# An antibody Fv against the helix and strands of an ACT domain protein

A glutamate on one helix stood out in this site, because the starting antibody met it with both an arginine and an aspartate, one attracting it and the other carrying its own charge. The target was an ACT domain-containing protein from Bacillaceae. All structures and binding effects described here were computed, and none was measured in a laboratory.

Target sequence: MPAHPNTAKVEISDANGSLELIGISIGGGKIEITELNGFELRLRGNHPAILVVHNDRYGTIAAVANVLAKFAINIGHMEVARKDVGQEALMTIEVDQNIDPAVLSELETLPNIIQVTQIAE

Starting Fv: VH: QVQLVQSGAEVKKPGSSVKVSCKASGGNGKLGDIGWVRQAPGQGLEWVGSVYASYGTTNYARKFQGRVTITADKSSNIAYMELTSLRFEDTAVYYCARQFRMITLGETIQLDLVLGVWGQGTTVTVSS VL: QSALTQPPSASGSPGQSVTISCTGTYNDPGYKLIVSWYQQHAGKVPKLMIFETSSRPSGVPDRFSGSKSGNTASLTVSGLQAEDEADYYCSSGEGNKPIVVFGGGTKLTVL

Here is the predicted structure of the unmutated complex.
Amino acid sequence: MPAHPNTAKVEISDANGSLELIGISIGGGKIEITELNGFELRLRGNHPAILVVHNDRYGTIAAVANVLAKFAINIGHMEVARKDVGQEALMTIEVDQNIDPAVLSELETLPNIIQVTQIAE
Amino acid sequence: QVQLVQSGAEVKKPGSSVKVSCKASGGNGKLGDIGWVRQAPGQGLEWVGSVYASYGTTNYARKFQGRVTITADKSSNIAYMELTSLRFEDTAVYYCARQFRMITLGETIQLDLVLGVWGQGTTVTVSS
Amino acid sequence: QSALTQPPSASGSPGQSVTISCTGTYNDPGYKLIVSWYQQHAGKVPKLMIFETSSRPSGVPDRFSGSKSGNTASLTVSGLQAEDEADYYCSSGEGNKPIVVFGGGTKLTVL
């Protein structure tokens, strides 16, 4: 798809650029996130979500789902995007409510997890 | 589950440096993103800076820029905060805490940083 | 730079409700006040009570609630109990910058 003509880049970064989010205006005073650190996604923020950057290794998706199940968190929708085979991947997981920092802590410390970011409602 | 255990109290002279450690333990023991907050005697909380453990990137409050260095050692699961050129007003309890990124979507993309589990604090006293 | 203003003290009797305010000065277009609240008992470490203005971590009693109107956030403690006596700090970010700003704190006394 061609880039939206009024694409507004919003960057949340530090000196080393560890987080970059790109959003576009979709009217009505709302933003849709279209990119995280080079990963394509489509996120409008109508549901809480978590964004999990991880190494593309066996069992990583299962480990994340297992933690969510342990804390009785329903997954409403889940997508996985990859840059290249065997490199970093992004899980986008829609949930029913903002995730407790204790759960985010457990997710963040799983093997092969690089970063966890919450999209809050 | 995960706990943050900090190094012991320090007494330092003005002009010297202090390095406080923060070790993750319990749970899987892996160090996550760490923020540092200090509290001078009888005063409120003041954010010093943070390190994102996976990338080693740091953010410092402007007040501390040039005097603070925050690092993370992923192999040992220890974060460090080093403050140099100590002054009497640097006397405080220094806390580490697990720091989480929260993004809110609206007319813009907005960032909030939330401090979850806190270490027990390290008292740093600067005196002659 | 951002600032968060809290009253220096608040008080209530057991069973009453007390509201602690947190007023921000960050007012760039398109950004809104989003706060966390921390409780600190004397001599103890801070504890997260509310995040994202109104979300409660597990283990925090539901008598603690957060809300916002304009650029003022509020922590409401209902059914006040003796153990609620503590210092309460709000915090916020500054737009999309990776920083934390704390309010000056409010000492809550249970009479």
């Amino acid at each position: 798809m061609p880039a939206h003509p009024n694409t507004a880049k919003v960057e949340i970064s530090d000196a080393n650029g560890s987080l970059e989010l790109i959003g576009i205006s979709i009217g009505g005073g709302k933003i849709e996130i279209t990119e995280l650190n080079g990963f394509e996604l489509r996120l409008r923020g109508n549901h809480p979500a978590i964004l999990v950057v991880h190494n593309d290794r066996y069992g990583t998706i299962a480990a994340v789902a297992n933690v969510l199940a342990k804390f009785a968190i329903n997954i409403g929708h889940m997508e996985v995007a990859r840059k290249d085979v065997g490199q970093e991947a992004l899980m986008t997981i829609e949930v029913d409510q903002n995730i407790d920092p204790a759960v985010l802590s457990e997710l963040e410390t799983l093997p092969n997890i690089i970063q966890v970011t919450q999209i809050a409602e | 589950q995960v706990q943050l255990v900090q190094s012991g109290a320090e007494v330092k002279k003005p002009g010297s440096s202090v390095k406080v450690s923060c070790k993750a333990s319990g749970g899987n023991g892996k160090l996550g993103d760490i923020g540092w907050v200090r509290q001078a005697p009888g005063q409120g909380l003041e954010w010093v800076g943070s390190v994102y453990a996976s990338y080693g990137t740091t953010n410092y409050a402007r007040k501390f820029q040039g005097r603070v260095t925050i690092t993370a050692d992923k192999s040992s699961n220890i974060a460090y905060m080093e403050l140099t050129s100590l002054r009497f007003e640097d006397t405080a309890v220094y806390y580490c805490a697990r720091q989480f990124r929260m993004i809110t979507l609206g007319e813009t993309i907005q960032l909030d940083l939330v401090l979850g589990v806190w270490g027990q604090g390290t008292t740093v006293t600067v005196s002659s | 730079q951002s600032a968060l203003t809290q009253p220096p003290s608040a008080s209530g009797s057991p069973g009453q409700s007390v509201t602690i305010s947190c007023t921000g000065t960050y007012n760039d277009p398109g950004y809104k006040l989003i706060v966390s609240w921390y409780q600190q008992h004397a001599g103890k470490v801070p504890k997260l009570m509310i995040f994202e203005t109104s979300s409660r971590p597990s283990g925090v009693p539901d008598r603690f609630s957060g809300s916002k109107s304009g650029n003022t956030a509020s922590l409401t403690v209902s059914g006040l109990q003796a153990e609620d006596e503590a210092d309460y700090y709000c915090s916020s970010g500054e737009g999309n910058k990776p920083i934390v700003v704390f309010g000056g704190g409010t000492k809550l006394t249970v009479l």

Antibody residues are marked HC (heavy chain) or LC (light chain) and numbered sequentially along each chain, not by an antibody scheme. Unmarked residues are the target's.

The glutamate was Glu108, on the helix that also presented Pro101, Leu104 and Ser105. CDR-H3 ran from there along the strand bearing Gln118 to a hydrophobic patch around Val10, Leu21 and Ile31. CDR-L2 lay by the loop containing Asp100.

## The light-chain edge and the hydrophobic patch

Round 1 tried LC S58H, replacing a serine that hydrogen-bonded to Asp100 through both backbone and side chain. Predicted binding was essentially unchanged, and the starting design stayed. Histidine kept only the backbone bond, which suggested that the serine hydroxyl was dispensable.

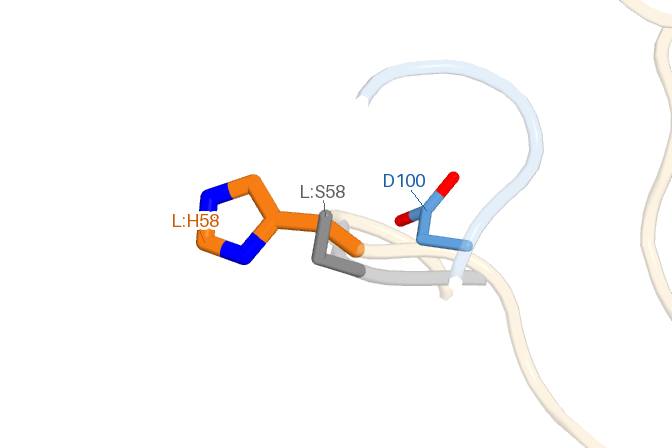
LC S58H beside Asp100, with the old side chain gray, the new one orange and target residues blue. These views use one predicted model apiece and draw its polar contacts as dashes; a bond that most other predictions lack is treated as absent in the text.

In round 2, HC I109N replaced an isoleucine resting against Val10, Leu21 and Ile31. Predicted affinity was lower. Asparagine touched Val10 and Ile12 but left Leu21 and Ile31, and the backbone bond from HC Gly106 to Ile31 disappeared. A polar amide was probably a poor partner for these aliphatic side chains.

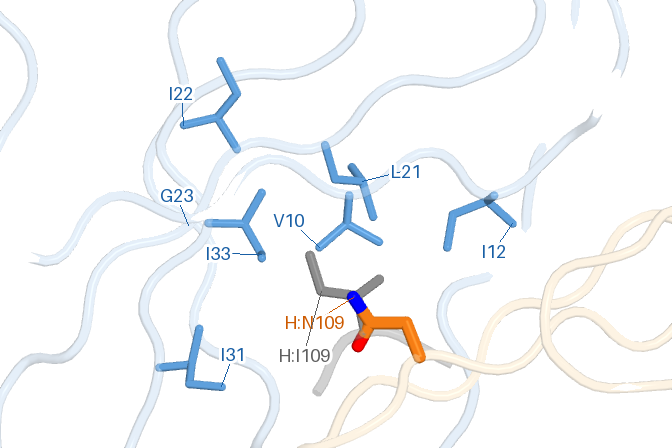
HC I109N among Val10, Ile12, Leu21, Ile31 and Ile33.

Round 3 combined HC S54I + HC N59R + LC E52Y. HC Ser54 had touched Ile114 and bonded to its backbone, HC Asn59 had grazed Asp14, and LC Glu52 had lain against Ala120. Predicted affinity held level, and the set was not kept. The arginine bonded to the Ser13 backbone and the tyrosine added Asn98 and Glu121, but the bonds from HC position 54 to Ile114 and from LC Ser55 to Asn98 were lost. Gains and losses may have cancelled.

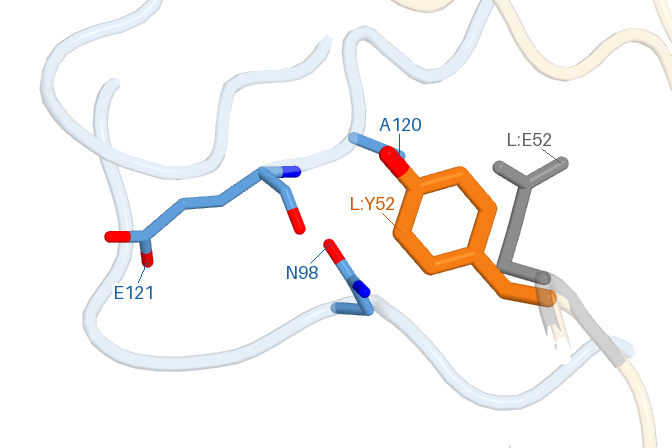
LC E52Y with Asn98, Ala120 and Glu121.

Round 4 brought HC N28L + HC I109W + HC V114K. HC Asn28 had hydrogen-bonded to Thr109, HC Ile109 had occupied the hydrophobic patch, and HC Val114 had brushed Pro101. Predicted binding was far weaker. Leucine exchanged the hydrogen bonds for contact with Thr109, Leu110 and Pro111, lysine found no steady partner, and tryptophan touched only Ile12. The indole may have been too bulky for the patch, though the other mutations could have shared the blame.

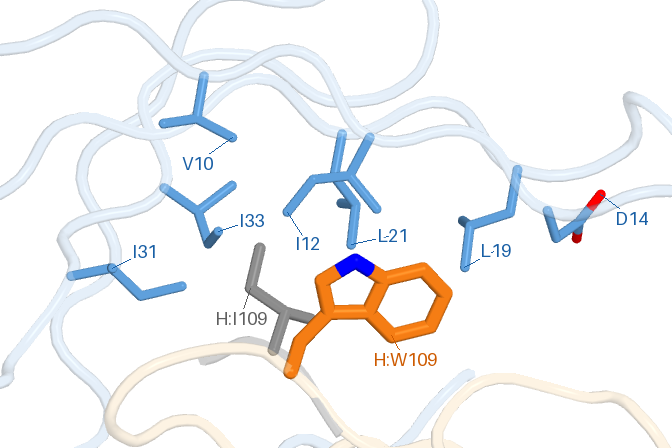
HC I109W with Val10, Ile12, Leu21 and Ile31.

## CDR-H3 and its flanks

Round 5 tested HC L105F + HC E107T + LC P57F. HC Leu105 had contacted Ile33, Arg44 and Ile119, HC Glu107 had made a backbone bond with Gly29, and LC Pro57 had just reached Asp100. The variant was expected to bind about as well as the start and was set aside. HC Phe105 added Leu43 and Gly45, and LC Phe57 lay against Asp100 and Pro101, while HC Thr107 touched Gly29 without the bond. The larger rings seemed to be tolerated, with no net benefit in this combination.

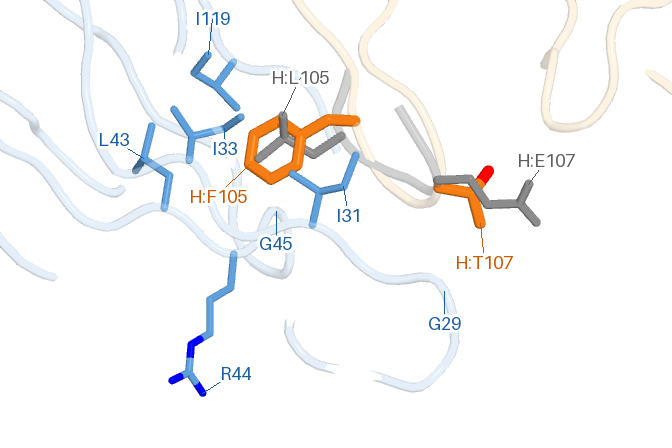
HC L105F + HC E107T near Gly29, Ile33, Leu43, Arg44, Gly45 and Ile119.

In round 6 the mutations were HC I103D + HC E107K + HC I109A. HC Ile103 had touched Leu21 and Ile119 while pairing its backbone with Gln118 and Ala120. HC Glu107 had met Gly29, and HC Ile109 the patch. Predicted affinity was far lower, and the Fv could not be placed reliably enough to read contacts. Putting a carboxylate on a hydrophobic surface while trimming another nonpolar side chain was a plausible cause.

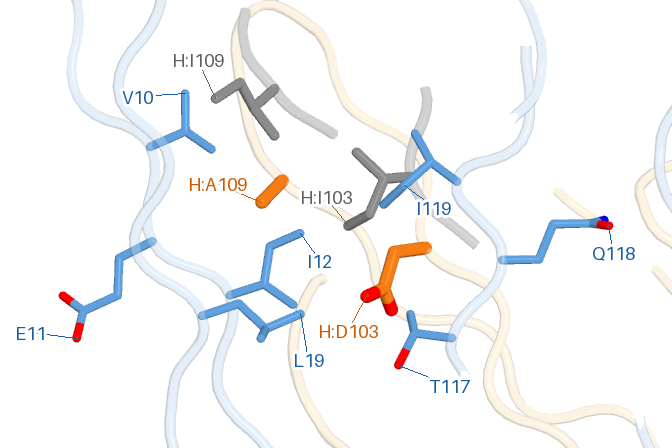
HC I103D + HC I109A with Val10, Ile12, Gln118 and Ile119.

Round 7 made HC I103A + LC F51W + LC S58Y. The isoleucine had lain on Leu21 and Ile119, the phenylalanine on Asn98, Ile99 and Pro101, and the serine had bonded to Asp100. Predicted binding was about the same, so the start remained the best design so far. Alanine lost the side-chain contacts but preserved the backbone pairing. Tryptophan added Asp100 and Gln118, and tyrosine reached Phe71. Either the backbone did much of the work at HC position 103, or the aromatics compensated.

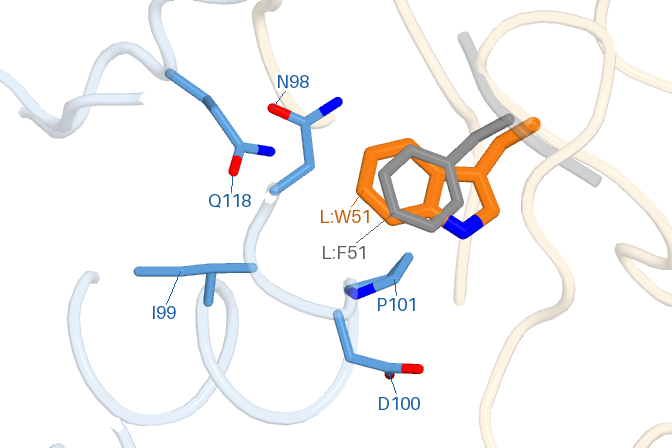
LC F51W with Asn98, Ile99, Asp100, Pro101 and Gln118.

Round 8 introduced HC N59D + HC F100L + LC S55T. HC Asn59 had been at the fringe of Asp14, HC Phe100 had covered Pro101, Leu104 and Ser105, and LC Ser55 had bonded to Asn98. The result was expected to be a weaker binder. Leucine and threonine kept their predecessors' partners, but the new aspartate sat close to Asp14, which lost its contact with HC Thr57. Charge repulsion was a likely contributor, although a leucine might also cover the helix less well than a ring.

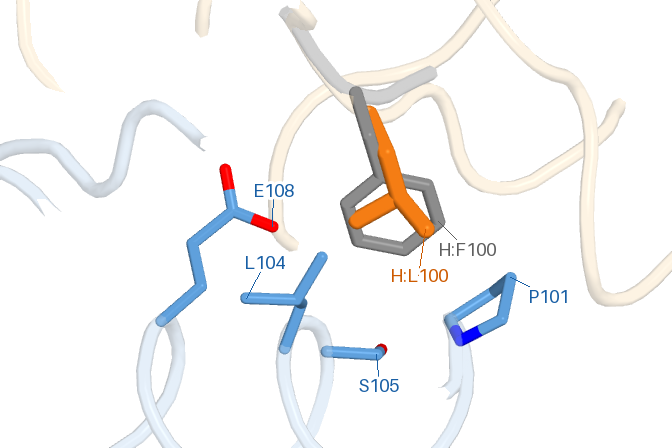
HC F100L with Pro101, Leu104, Ser105 and Glu108.

Round 9 changed only HC I109L, at the isoleucine touching Val10, Leu21 and Ile31. Predicted binding was stronger, and this became the best design so far. Leucine kept those partners and added Ala8, Ile22 and Ile33, although the HC Gly106 bond to Ile31 was lost. Since the two residues are isomers, shape was the likely explanation: leucine branches farther from the backbone and could spread across more of the patch.

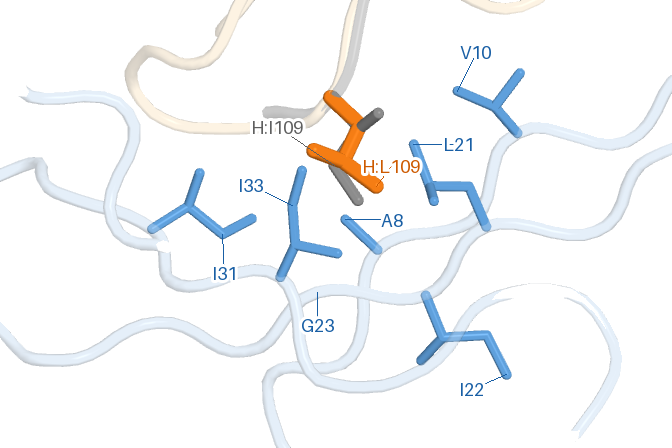
HC I109L among Ala8, Val10, Leu21, Ile22, Ile31 and Ile33.

## The helix and the neighbouring strand

Round 10 paired HC R98N + HC T108M. The arginine had bonded to Ser105 and formed a salt bridge with Glu108, while the threonine had skimmed Ala8 and Ile31. Predicted affinity did not move appreciably, and neither mutation was kept. Asparagine retained the Ser105 bond, and methionine only grazed Ile31. The salt bridge was apparently not essential.

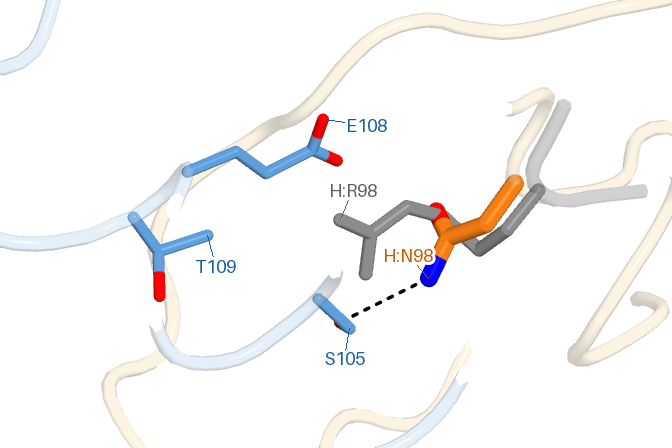
HC R98N with Ser105, Glu108 and Thr109.

In round 11, HC R101L + LC S58F replaced an arginine that now lay against Thr117, its backbone paired with Gln118, and the serine bonded to Asp100. Predicted affinity was higher, and both were carried forward. Leucine kept the arginine's contacts and added Ile12. Phenylalanine held the backbone bond to Asp100 and touched Phe71 and Val103. CDR-H2 also gained bonds to Asn16 and Gly17. Added nonpolar contact probably helped, but the credit could not be divided, and a tyrosine had reached Phe71 in round 7 without a net gain.

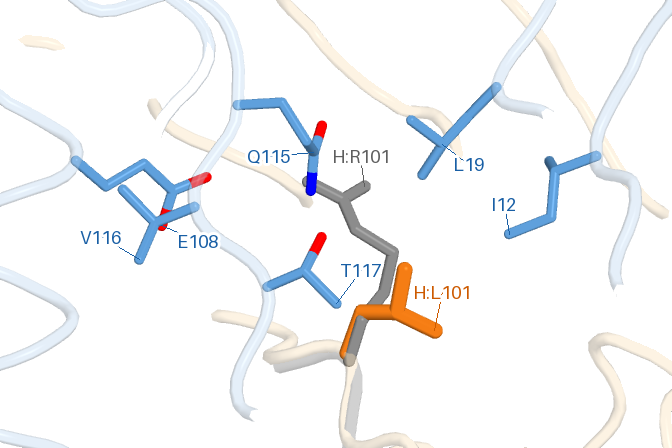
HC R101L with Ile12, Gln115 and Thr117.

Round 12 tried HC T108M + LC F51N + LC P98V. The threonine was marginal to Ala8 and Ile31, the phenylalanine touched Asn98 and Pro101, and the proline touched Ile12. Predicted binding was weaker. Methionine again hardly engaged the target and valine kept Ile12, but asparagine retained only Pro101, and several CDR-H2 hydrogen bonds vanished. With methionine seemingly harmless in round 10, the missing ring was a reasonable suspect.

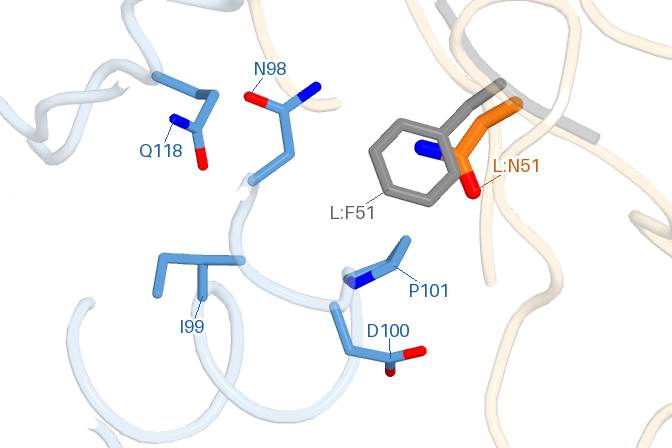
LC F51N with Asn98, Asp100 and Pro101.

## CDR-H2 and the adjoining surface

Round 13 tested HC Y52N alone, at a tyrosine lying against Ile12. This was expected to be a weaker binder. Asparagine left Ile12 and only brushed Gln115. HC Thr57 also lost Ile12, and the loop's backbone bonds to Asp14 and Asn16 went. The ring probably both covered Ile12 and supported the loop.

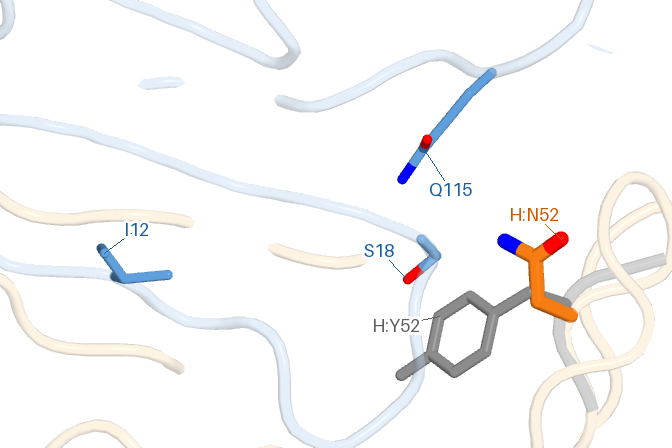
HC Y52N with Ile12, Ser18 and Gln115.

Round 14 made HC T57S, where threonine touched Ile12, Ser13 and Asp14 and bonded to the Gly17 backbone. Predicted affinity fell. Serine kept the hydrogen bond but none of the other contacts, so the threonine's methyl group appeared to matter.

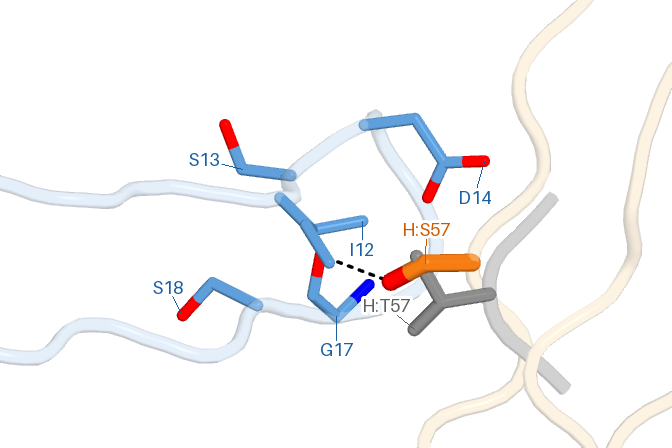
HC T57S with Ile12, Ser13, Asp14 and Gly17.

Round 15 combined HC D33N + HC Y52F + HC F100H. The aspartate had bonded to Gln115 and, through its backbone, to Glu108, whose negative charge lay close to its own. The tyrosine had touched Ile12, and the phenylalanine Pro101, Leu104 and Ser105. Predicted binding was stronger, making this the best design so far. Asparagine kept the Gln115 bond without the charge, and HC Phe52 stayed on Ile12. Histidine preserved the helix contacts while adding hydrogen bonds to Ser105 and Glu108. A better polar match around Glu108 was the likely reason, though no mutation was tested alone.

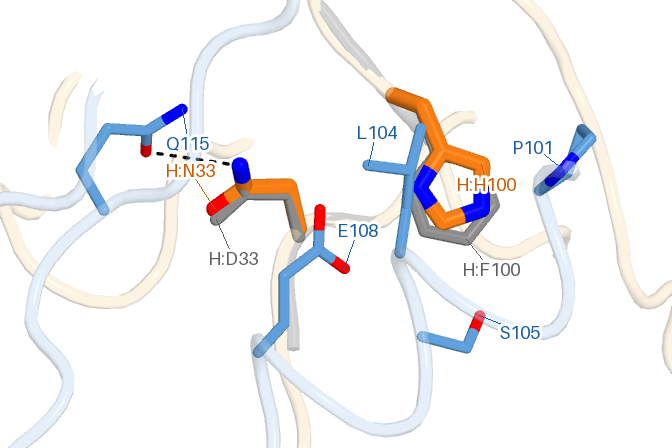
HC F100H + HC D33N with Pro101, Leu104, Ser105, Glu108 and Gln115.

## The surfaces around Val10 and Pro101

Round 16 applied HC L109I + LC F51G. The leucine had spanned the patch from Ala8 to Ile33, and the phenylalanine had covered Asn98, Asp100 and Pro101. Predicted affinity was lower. Isoleucine touched only Val10, and glycine made no lasting contact. Round 9 suggested that the reversion accounted for some of this, and losing the ring may have added to it.

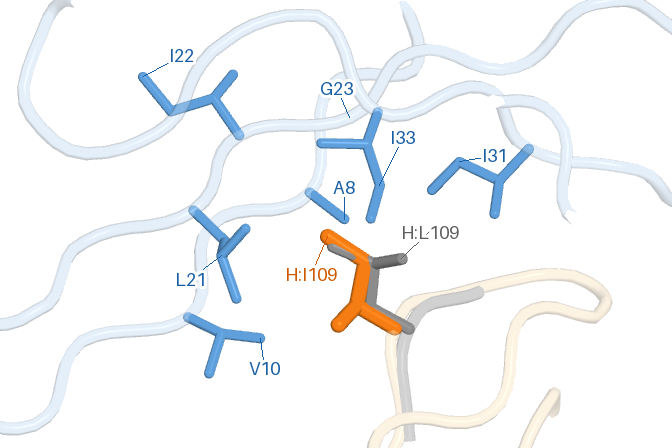
HC L109I among Ala8, Val10, Leu21, Ile22, Ile31 and Ile33.

Round 17 tried HC T108A + HC L109V + LC E52L, changing the threonine at the rim of the patch, the leucine within it and the glutamate against Ala120. Predicted binding was weaker. Alanine grazed Ile31 and LC Leu52 added Asn98, but valine reached only Val10. Like isoleucine, it branches next to the backbone, and it probably lacked the necessary reach.

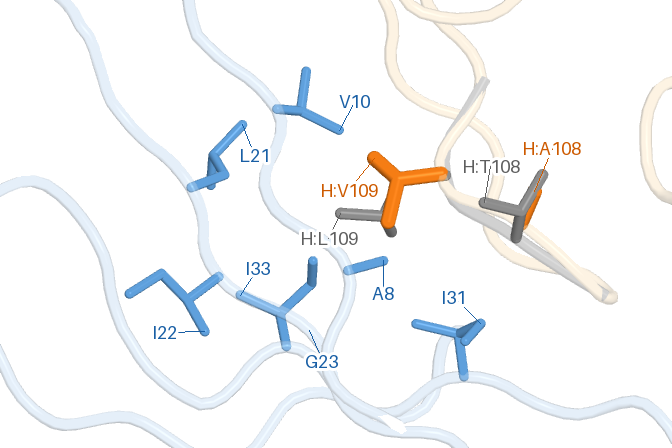
HC L109V + HC T108A with Ala8, Val10, Leu21, Ile31 and Ile33.

## The whole interface

The best design overall came from round 15 and carried HC D33N + HC Y52F + HC F100H + HC R101L + HC I109L + LC S58F. Its interface was modelled with confidence, and it was expected to be a far stronger binder than the start.

Final Fv: VH: QVQLVQSGAEVKKPGSSVKVSCKASGGNGKLGNIGWVRQAPGQGLEWVGSVFASYGTTNYARKFQGRVTITADKSSNIAYMELTSLRFEDTAVYYCARQHLMITLGETLQLDLVLGVWGQGTTVTVSS VL: QSALTQPPSASGSPGQSVTISCTGTYNDPGYKLIVSWYQQHAGKVPKLMIFETSSRPFGVPDRFSGSKSGNTASLTVSGLQAEDEADYYCSSGEGNKPIVVFGGGTKLTVL

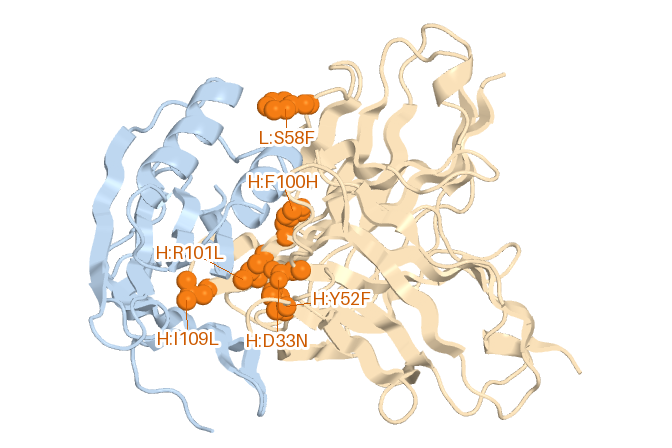
The final complex, with the target pale blue, the binder pale orange and the side chains that differ from the start as orange spheres.

The predictions favored leucine at HC 109 for the patch around Val10, Leu21 and Ile31, with CDR-H3 pairing its backbone to Gln118 and Ala120. Around Ile12 they favored an aromatic ring at HC 52 and threonine at HC 57. Some preferences rested only on combined mutations: leucine at HC 101, neutral asparagine at HC 33 and hydrogen-bonding histidine at HC 100 near Glu108, and aromatics at LC 51 and LC 58 around Asp100 and Pro101.

Designs fared worse in the predictions when HC 109 was polar, small, very bulky or beta-branched, when HC 52 or LC 51 lost its ring, or when HC 57 lost its methyl. Aspartate at HC 103, or beside Asp14 at HC 59, also appeared only in designs with weaker predicted binding.